Scientist: The target is a transglycosylase from Bacillota, possibly a single domain: MKNTYCDKCKKGFIVEVKSEQLEGNIERVYFTCPHCGEDYTSYYTNVLVQIKQRKVRELAEKFEKERNPLKAEKIFKQYQKAKKTVGEEMEKLRKRIQASTN

The starting design is a 90-residue minibinder: MVRYFALRIKNGVGLLVYDEDGRLVLAAVLYKDGRARILSEEEVEKLDYEVLDSGEMPESKASRLAREILMGYIMSPRVLVQEIRELLSQ

A model of the two together, with the target as the first chain:
Amino acid sequence: MKNTYCDKCKKGFIVEVKSEQLEGNIERVYFTCPHCGEDYTSYYTNVLVQIKQRKVRELAEKFEKERNPLKAEKIFKQYQKAKKTVGEEMEKLRKRIQASTN
Amino acid sequence: MVRYFALRIKNGVGLLVYDEDGRLVLAAVLYKDGRARILSEEEVEKLDYEVLDSGEMPESKASRLAREILMGYIMSPRVLVQEIRELLSQ
């Protein structure tokens, strides 16, 4: 149970994450306040974002297995950079979708 | 500031976040099979876990950490502990 407050109605509620498919193989992940119906988009994703997220997870596993502390530090830096790249790509996707709906 | 507890669970990792009043704000877990979940208070009460680290952090950093768990990035105790160290050093 996630304790979240609706920004509009100020009531707490249990978050139930939903998804819908948009054109271009884009998926919108969202949830809705059960009290007032306000819609909150959590994020958008697509195949490119998912491929980059796989790289992040591969680097995390590589870090977990690396016993040499100097090599592990380098892998963790690569992991952090990969996460930043995913975040940038997701933000570009979000902005592109929001621009096309205005 | 929120209070956080970084967890090892049987098949994964987790993060518990409490506000200053002791109310559970968020419970996020990521299992080794890749499933991420947000847990209810009842599920947390029944959860078998080991605390890896605990303390306080700004709510924005706790939210970031939880999001990365739910996205499947923080999949091991070692990654979770190292990420917390990096966040707290900022």
């Amino acid at each position: 149970m996630k304790n979240t407050y609706c920004d509009k109605c100020k009531k707490g509620f249990i978050v139930e994450v939903k998804s819908e498919q948009l054109e271009g193989n884009i998926e919108r992940v969202y949830f809705t306040c059960p009290h007032c119906g306000e819609d909150y988009t959590s994020y958008y994703t697509n195949v490119l974002v998912q491929i980059k997220q796989r790289k992040v997870r591969e680097l995390a596993e590589k870090f977990e297995k690396e016993r040499n502390p100097l090599k592990a530090e380098k892998i963790f830096k690569q992991y952090q950079k990969a996460k930043k790249t995913v975040g940038e790509e997701m933000e570009k996707l979000r902005k592109r979708i929001q621009a096309s709906t205005n | 500031m929120v209070r956080y507890f970084a967890l090892r669970i049987k098949n994964g990792v987790g993060l518990l976040v409490y506000d200053e009043d002791g109310r559970l704000v968020l419970a996020a877990v990521l299992y080794k099979d890749g499933r991420a979940r947000i847990l209810s208070e009842e599920e947390v009460e029944k959860l078998d876990y080991e605390v890896l680290d605990s303390g306080e952090m700004p709510e924005s950093k706790a939210s970031r950490l939880a999001r990365e768990i739910l996205m499947g990035y923080i999949m091991s105790p070692r990654v979770l502990v190292q990420e917390i160290r990096e966040l707290l050093s900022q």

How does it sit?

Colleague: All structures and outcomes here are computed predictions, not measurements. The binder's second helix, third helix and connecting loop lie against a largely helical target surface. Binder Y73 rests among target Q53, V56, Y79 and K83, and the third helix covers target F63 and F76. Two binder strands meet target K2.

Scientist: After changing binder S to F at position 40 and Q to I at 82, is binding more or less avid?

Colleague: Far less avid in the prediction, with no reliable pose. Loop residue S40 only grazes target M1, while Q82 in the third helix lies against target F63 and F76. Either change could be responsible, and neither is kept.

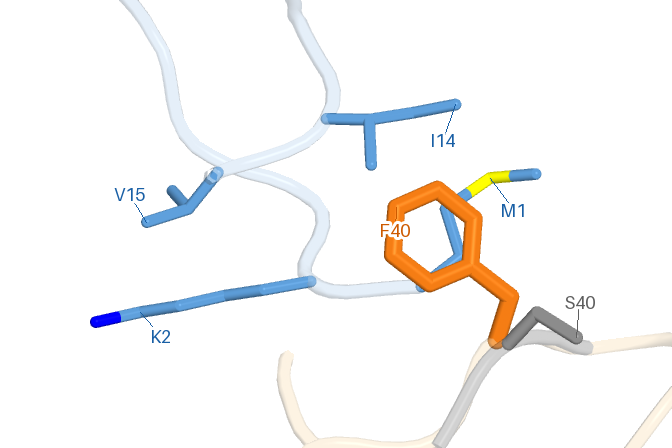
S to F at 40, overlaid on the earlier pose, with the old side chain gray, the new orange, and target M1, K2, I14 and V15 blue. Here and below, any dashes link polar atoms that lie close in one sampled model; the discussion ignores those that don't recur across predictions.

Scientist: Does M to W at position 71, in the second helix, improve or spoil binding?

Colleague: It greatly improves predicted binding and enters the working design. Tryptophan keeps the contact with target Y43 and the backbone hydrogen bond to target R57, and also reaches target M90. Its broad ring probably covers this hydrophobic patch more fully.

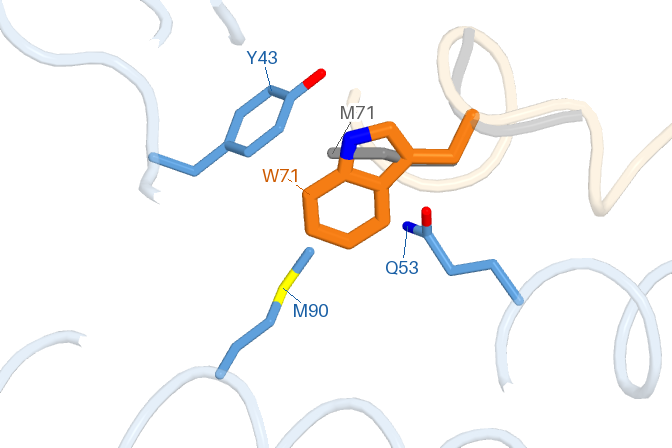
M to W at 71, with target Y43, Q53 and M90.

Scientist: Does E to Q at position 83, in the third helix, reduce the binder's hold?

Colleague: No, the modelled hold becomes firmer, and the change stays. A salt bridge to target K83 gives way to hydrogen bonds with both target Q80 and K83. An amide can donate as well as accept, which may suit this pair better.

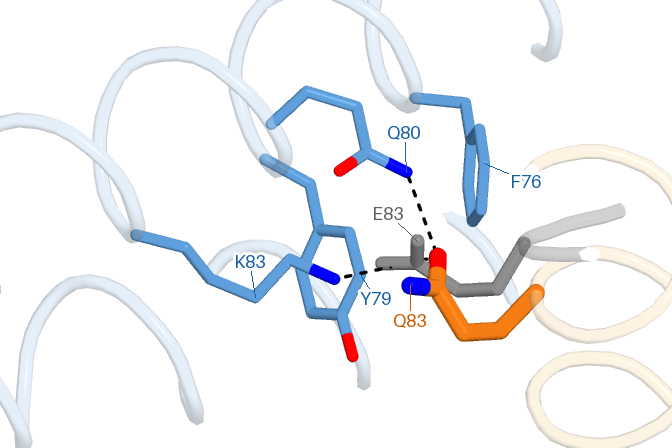
E to Q at 83, with target F76, Y79, Q80 and K83.

Scientist: Imagine the working design with only R to V at position 78. How does affinity compare?

Colleague: It is predicted to be much lower. From the third helix, R78 lies against target F63 and E64 and hydrogen-bonds to their backbone and that of target E66. Valine's short side chain cannot make such bonds, a plausible cause, though the variant's pose is uncertain.

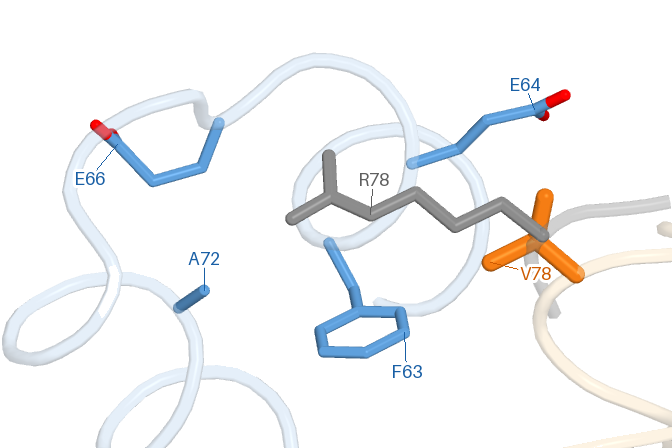
R to V at 78, with target F63, E64 and E66.

Scientist: With L to N at position 26 and G to R at 72, is binding tighter or looser?

Colleague: Far looser, the prediction suggests, with no dependable placement. L26 in the third strand touches target K2, and loop residue G72 brushes target R57. Asparagine might unsettle the strand, or arginine strain the loop, but the effects cannot be separated.

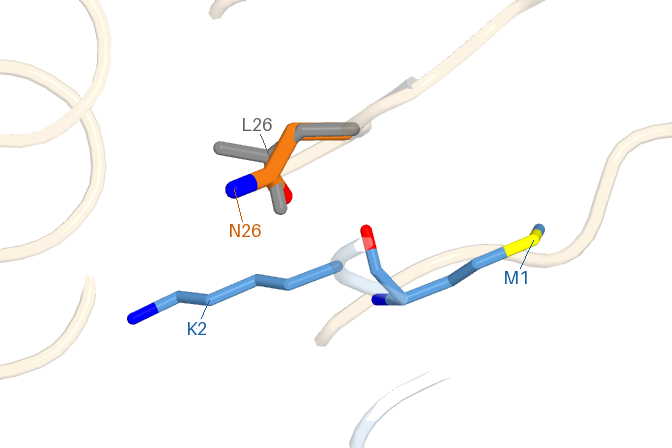
L to N at 26, overlaid on the earlier pose, with target M1 and K2.

Scientist: Does R to H at position 78 help or harm binding?

Colleague: It badly harms predicted binding, and no clear pose emerges. Histidine can donate a hydrogen bond, but probably lacks the reach and multiple donors with which arginine engages the target backbone.

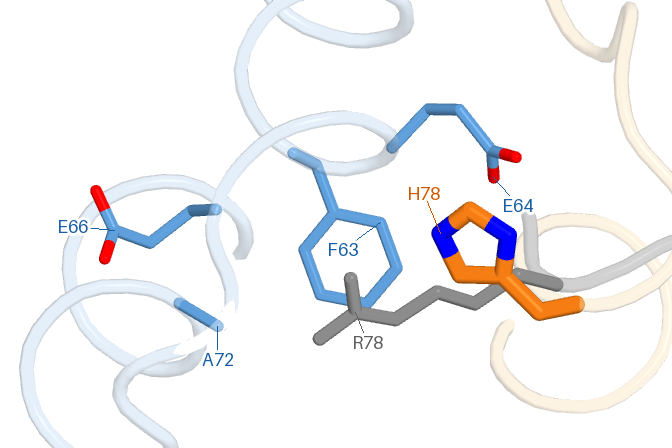
R to H at 78, overlaid on the earlier pose, with target F63, E64 and E66.

Scientist: Does W to M at position 71 loosen the hold?

Colleague: Yes, the computed hold is reduced. Restoring methionine preserves the contacts with target Y43 and R57 but gives up target M90, supporting the idea that the ring's extra coverage matters.

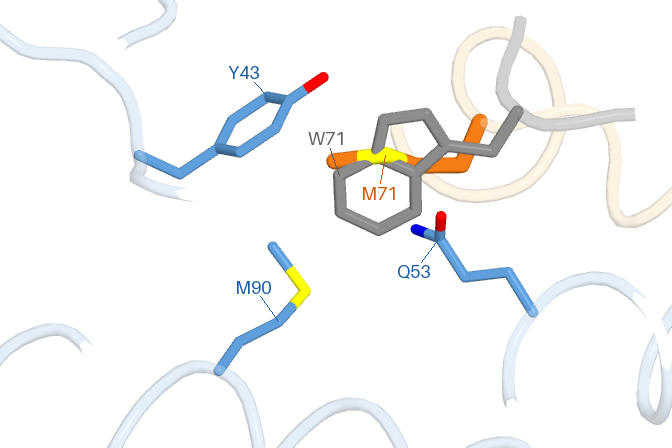
W to M at 71, with target Y43, Q53 and M90.

Scientist: Suppose the only change is W to R at position 71. What happens to affinity?

Colleague: Expected affinity is lower, so W71 stays. Arginine reaches target M90 and keeps the backbone bond to target R57, but loses target Y43. The patch seems to prefer a side chain spanning both Y43 and M90.

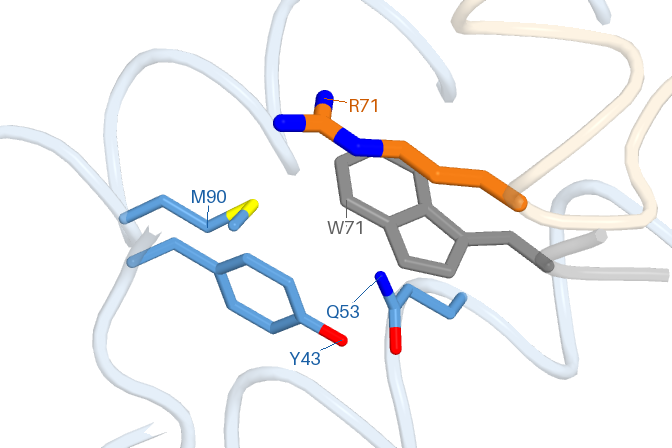
W to R at 71, with target Y43, Q53 and M90.

Scientist: After L to E at position 26 and R to M at 78, is binding more or less avid?

Colleague: Much less avid, as modelled. Binder E26 only skims target M1 and K2. M78 still lies against target F63 and E64 but makes none of arginine's hydrogen bonds, and binder S76 loses its bond to target E64. Packing alone may be insufficient at 78, though position 26 could share the blame.

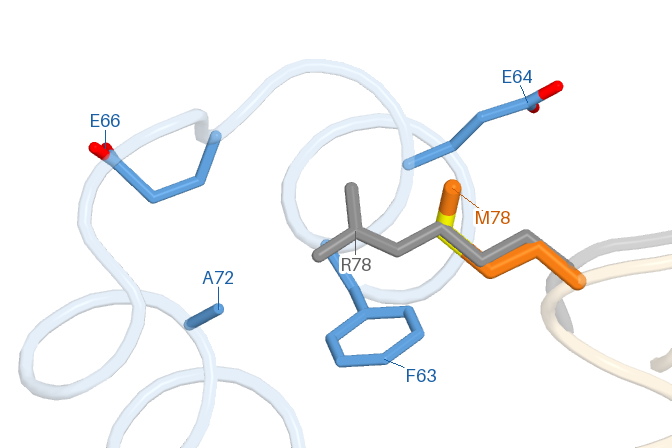
R to M at 78, with target F63, E64 and E66.

Scientist: Do E to I at position 41 and E to K at 68 improve or spoil binding?

Colleague: They severely spoil predicted binding, leaving the pose unresolved. E41 in the first helix has no stable target contact, whereas E68 in the second forms a salt bridge with target K83. Reversing that charge is the likelier cause, though this step does not isolate it.

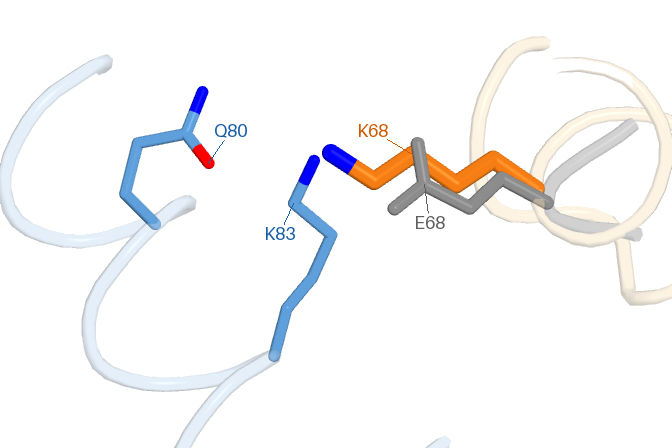
E to K at 68, overlaid on the earlier pose, with target Q80 and K83.

Scientist: Do W to Q at position 71 and R to K at 78 reduce the hold?

Colleague: Yes, the predicted hold drops sharply. Binder Q71 loses target Y43 and M90. K78 keeps the positive charge and bonds to the backbone of target F63 and E66, but misses E64. Both losses may contribute.

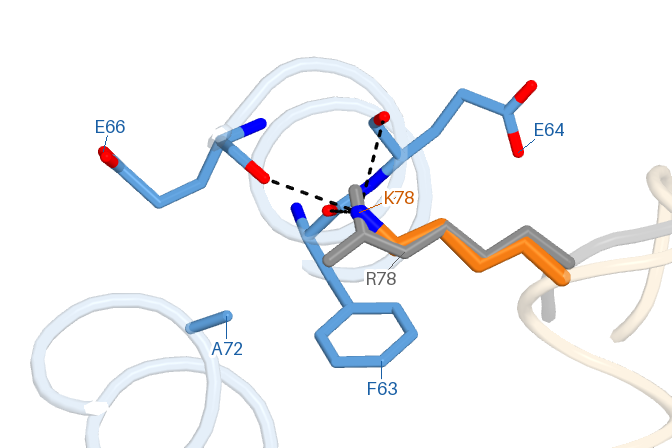
R to K at 78, with target F63, E64 and E66.

Scientist: Picture only Y to L at position 73, in the connecting loop. How does affinity compare?

Colleague: Computed affinity is far lower. Leucine keeps target V56 and K83 and adds V86, but loses the packing against target Q53 and Y79 and the side-chain hydrogen bond to Q53. Nearby bonds shift too. The site appears to favor tyrosine's combination of ring and hydroxyl.

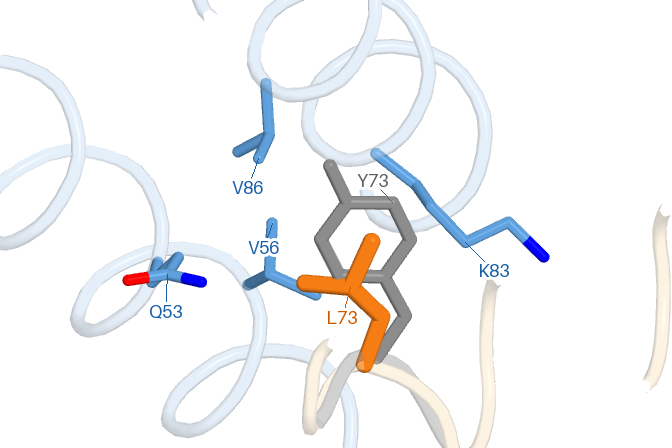
Y to L at 73, with the old binder overlaid on the new pose, beside target Q53, V56, K83 and V86.

Scientist: With S to F at position 40 and R to Q at 78, is binding stronger or weaker?

Colleague: Far weaker in the prediction, without a trustworthy pose. Glutamine is shorter than arginine and neutral, so it may miss the target backbone around E64. A bulky ring replacing binder S40, near target M1, could also hurt.

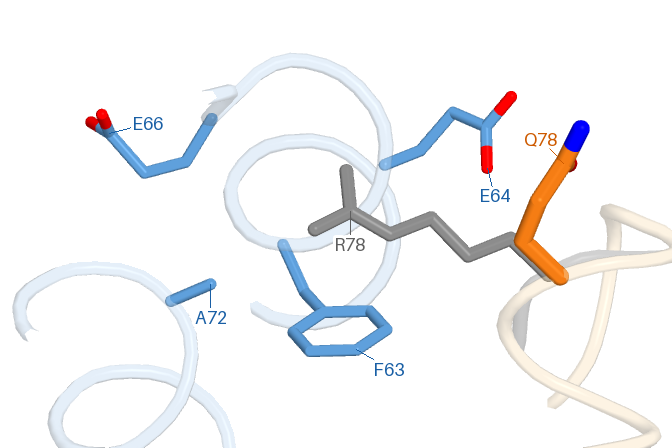
R to Q at 78, overlaid on the earlier pose, with target F63, E64 and E66.

Scientist: Does E to K at position 41 help or harm binding?

Colleague: It seems to do neither in the prediction, and is not kept. The lysine just grazes target M1, while binder L26 loses contact with target K2. Position 41 is probably too peripheral for its charge to matter much.

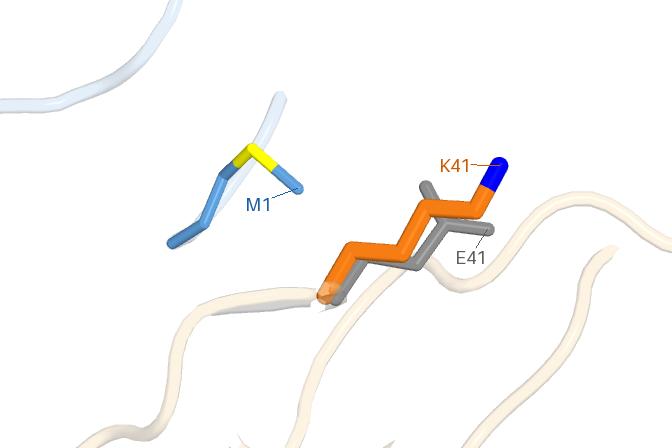
E to K at 41, with target M1.

Scientist: Does E to W at position 68 weaken the hold?

Colleague: Yes, the modelled hold is much weaker, and the placement is uncertain. Tryptophan cannot form glutamate's salt bridge with target K83, and its bulk may also be hard to accommodate.

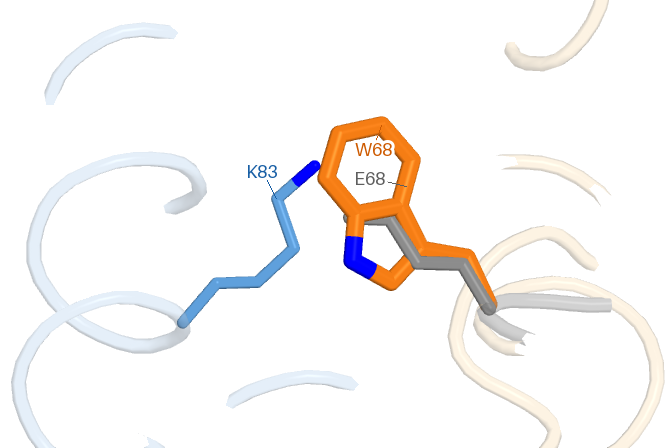
E to W at 68, overlaid on the earlier pose, with target K83.

Scientist: Imagine E to K at position 68 with S to E at 76. Where does affinity go?

Colleague: It is expected to fall steeply, with no settled pose. Lysine would face target K83, while glutamate would replace a loop serine that hydrogen-bonds to target E64. Either could turn an attraction into repulsion between like charges.

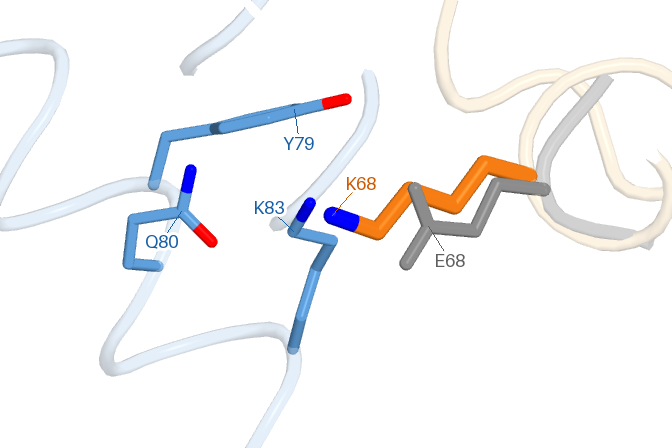
E to K at 68, overlaid on the earlier pose, with target Y79, Q80 and K83.

Scientist: After M to R at position 75 and R to F at 78, is binding more or less avid?

Colleague: Far less avid, as computed, and the pose is unreliable. Loop residue M75 rests on target R57, A60 and E61, where arginine might be repelled by R57. Phenylalanine at 78 has no side-chain donors for the target backbone. Their separate effects are unknown.

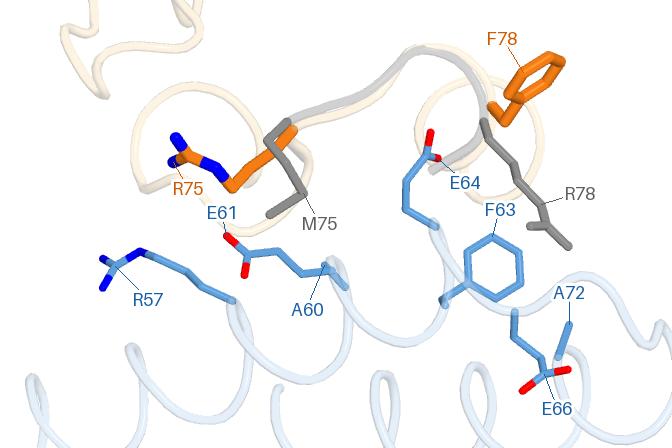
M to R at 75 and R to F at 78, overlaid on the earlier pose, with target R57, A60, E61, F63 and E64.

Scientist: Do M to P at position 75 and E to Y at 86 improve or spoil binding?

Colleague: They improve predicted binding, and both join the working design. Proline keeps target A60 and E61, gives up R57, and may stiffen the binder's loop. In the third helix, tyrosine settles against target F76 and Q80, which glutamate only brushes. Either or both could supply the gain.

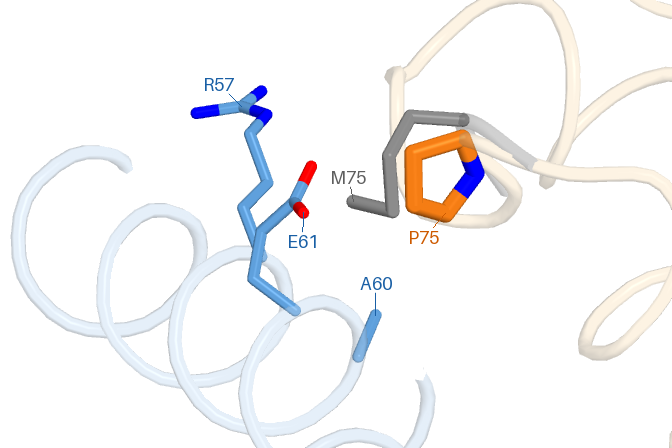
M to P at 75, with target R57, A60 and E61.

Scientist: Does W to D at position 71 reduce the hold?

Colleague: Yes, the predicted hold is reduced, so W71 remains. The backbone bond to target R57 survives, but contact with target Y43 and M90 disappears. Aspartate is presumably too short and polar for them.

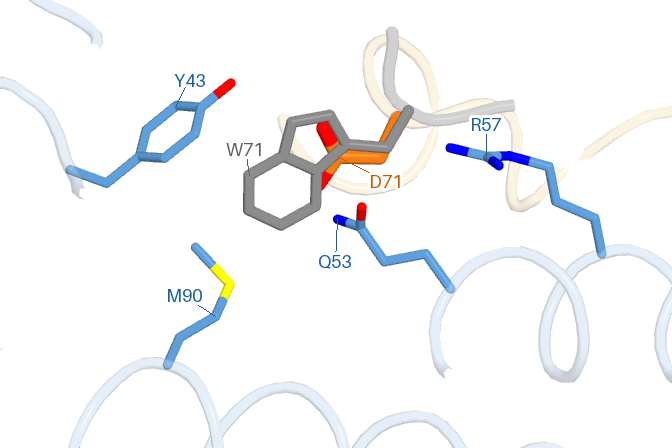
W to D at 71, with target Y43, Q53, R57 and M90.

Scientist: Which design comes out best overall?

Colleague: The one carrying M to W at 71, M to P at 75, E to Q at 83 and E to Y at 86, predicted to bind far better than the start. Its confidently modelled interface also includes backbone hydrogen bonds from binder strands to target M1 and N3.

Its sequence is: MVRYFALRIKNGVGLLVYDEDGRLVLAAVLYKDGRARILSEEEVEKLDYEVLDSGEMPESKASRLAREILWGYIPSPRVLVQQIRYLLSQ

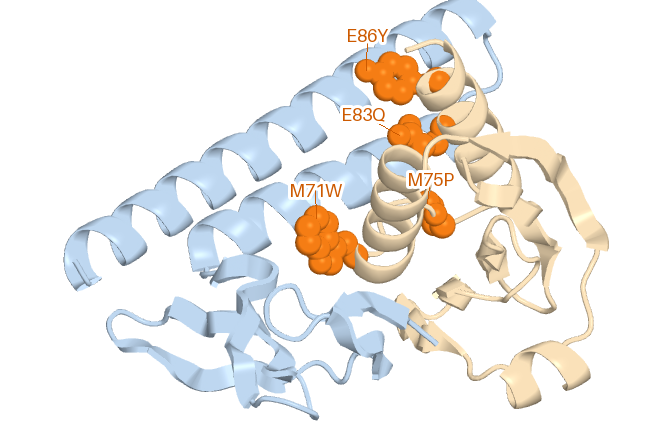
The final complex, with the target pale blue, the binder pale orange and side chains that differ from the start as orange spheres.

Scientist: What does this target want from a binder?

Colleague: The predictions favor a large aromatic at binder position 71 spanning target Y43 and M90, and tyrosine at 73 engaging target Q53 and Y79. They favor arginine at 78 for the backbone of target F63, E64 and E66, glutamate at 68 facing target K83, and an amide at 83 bonding to target Q80 and K83. Proline at 75 and tyrosine at 86 are supported only as a pair.

They disfavor smaller or charged replacements for binder W71, leucine at 73, and giving up R78 or E68. Placing like charges opposite target K83 or E64 also looks risky, though that evidence comes from combined changes.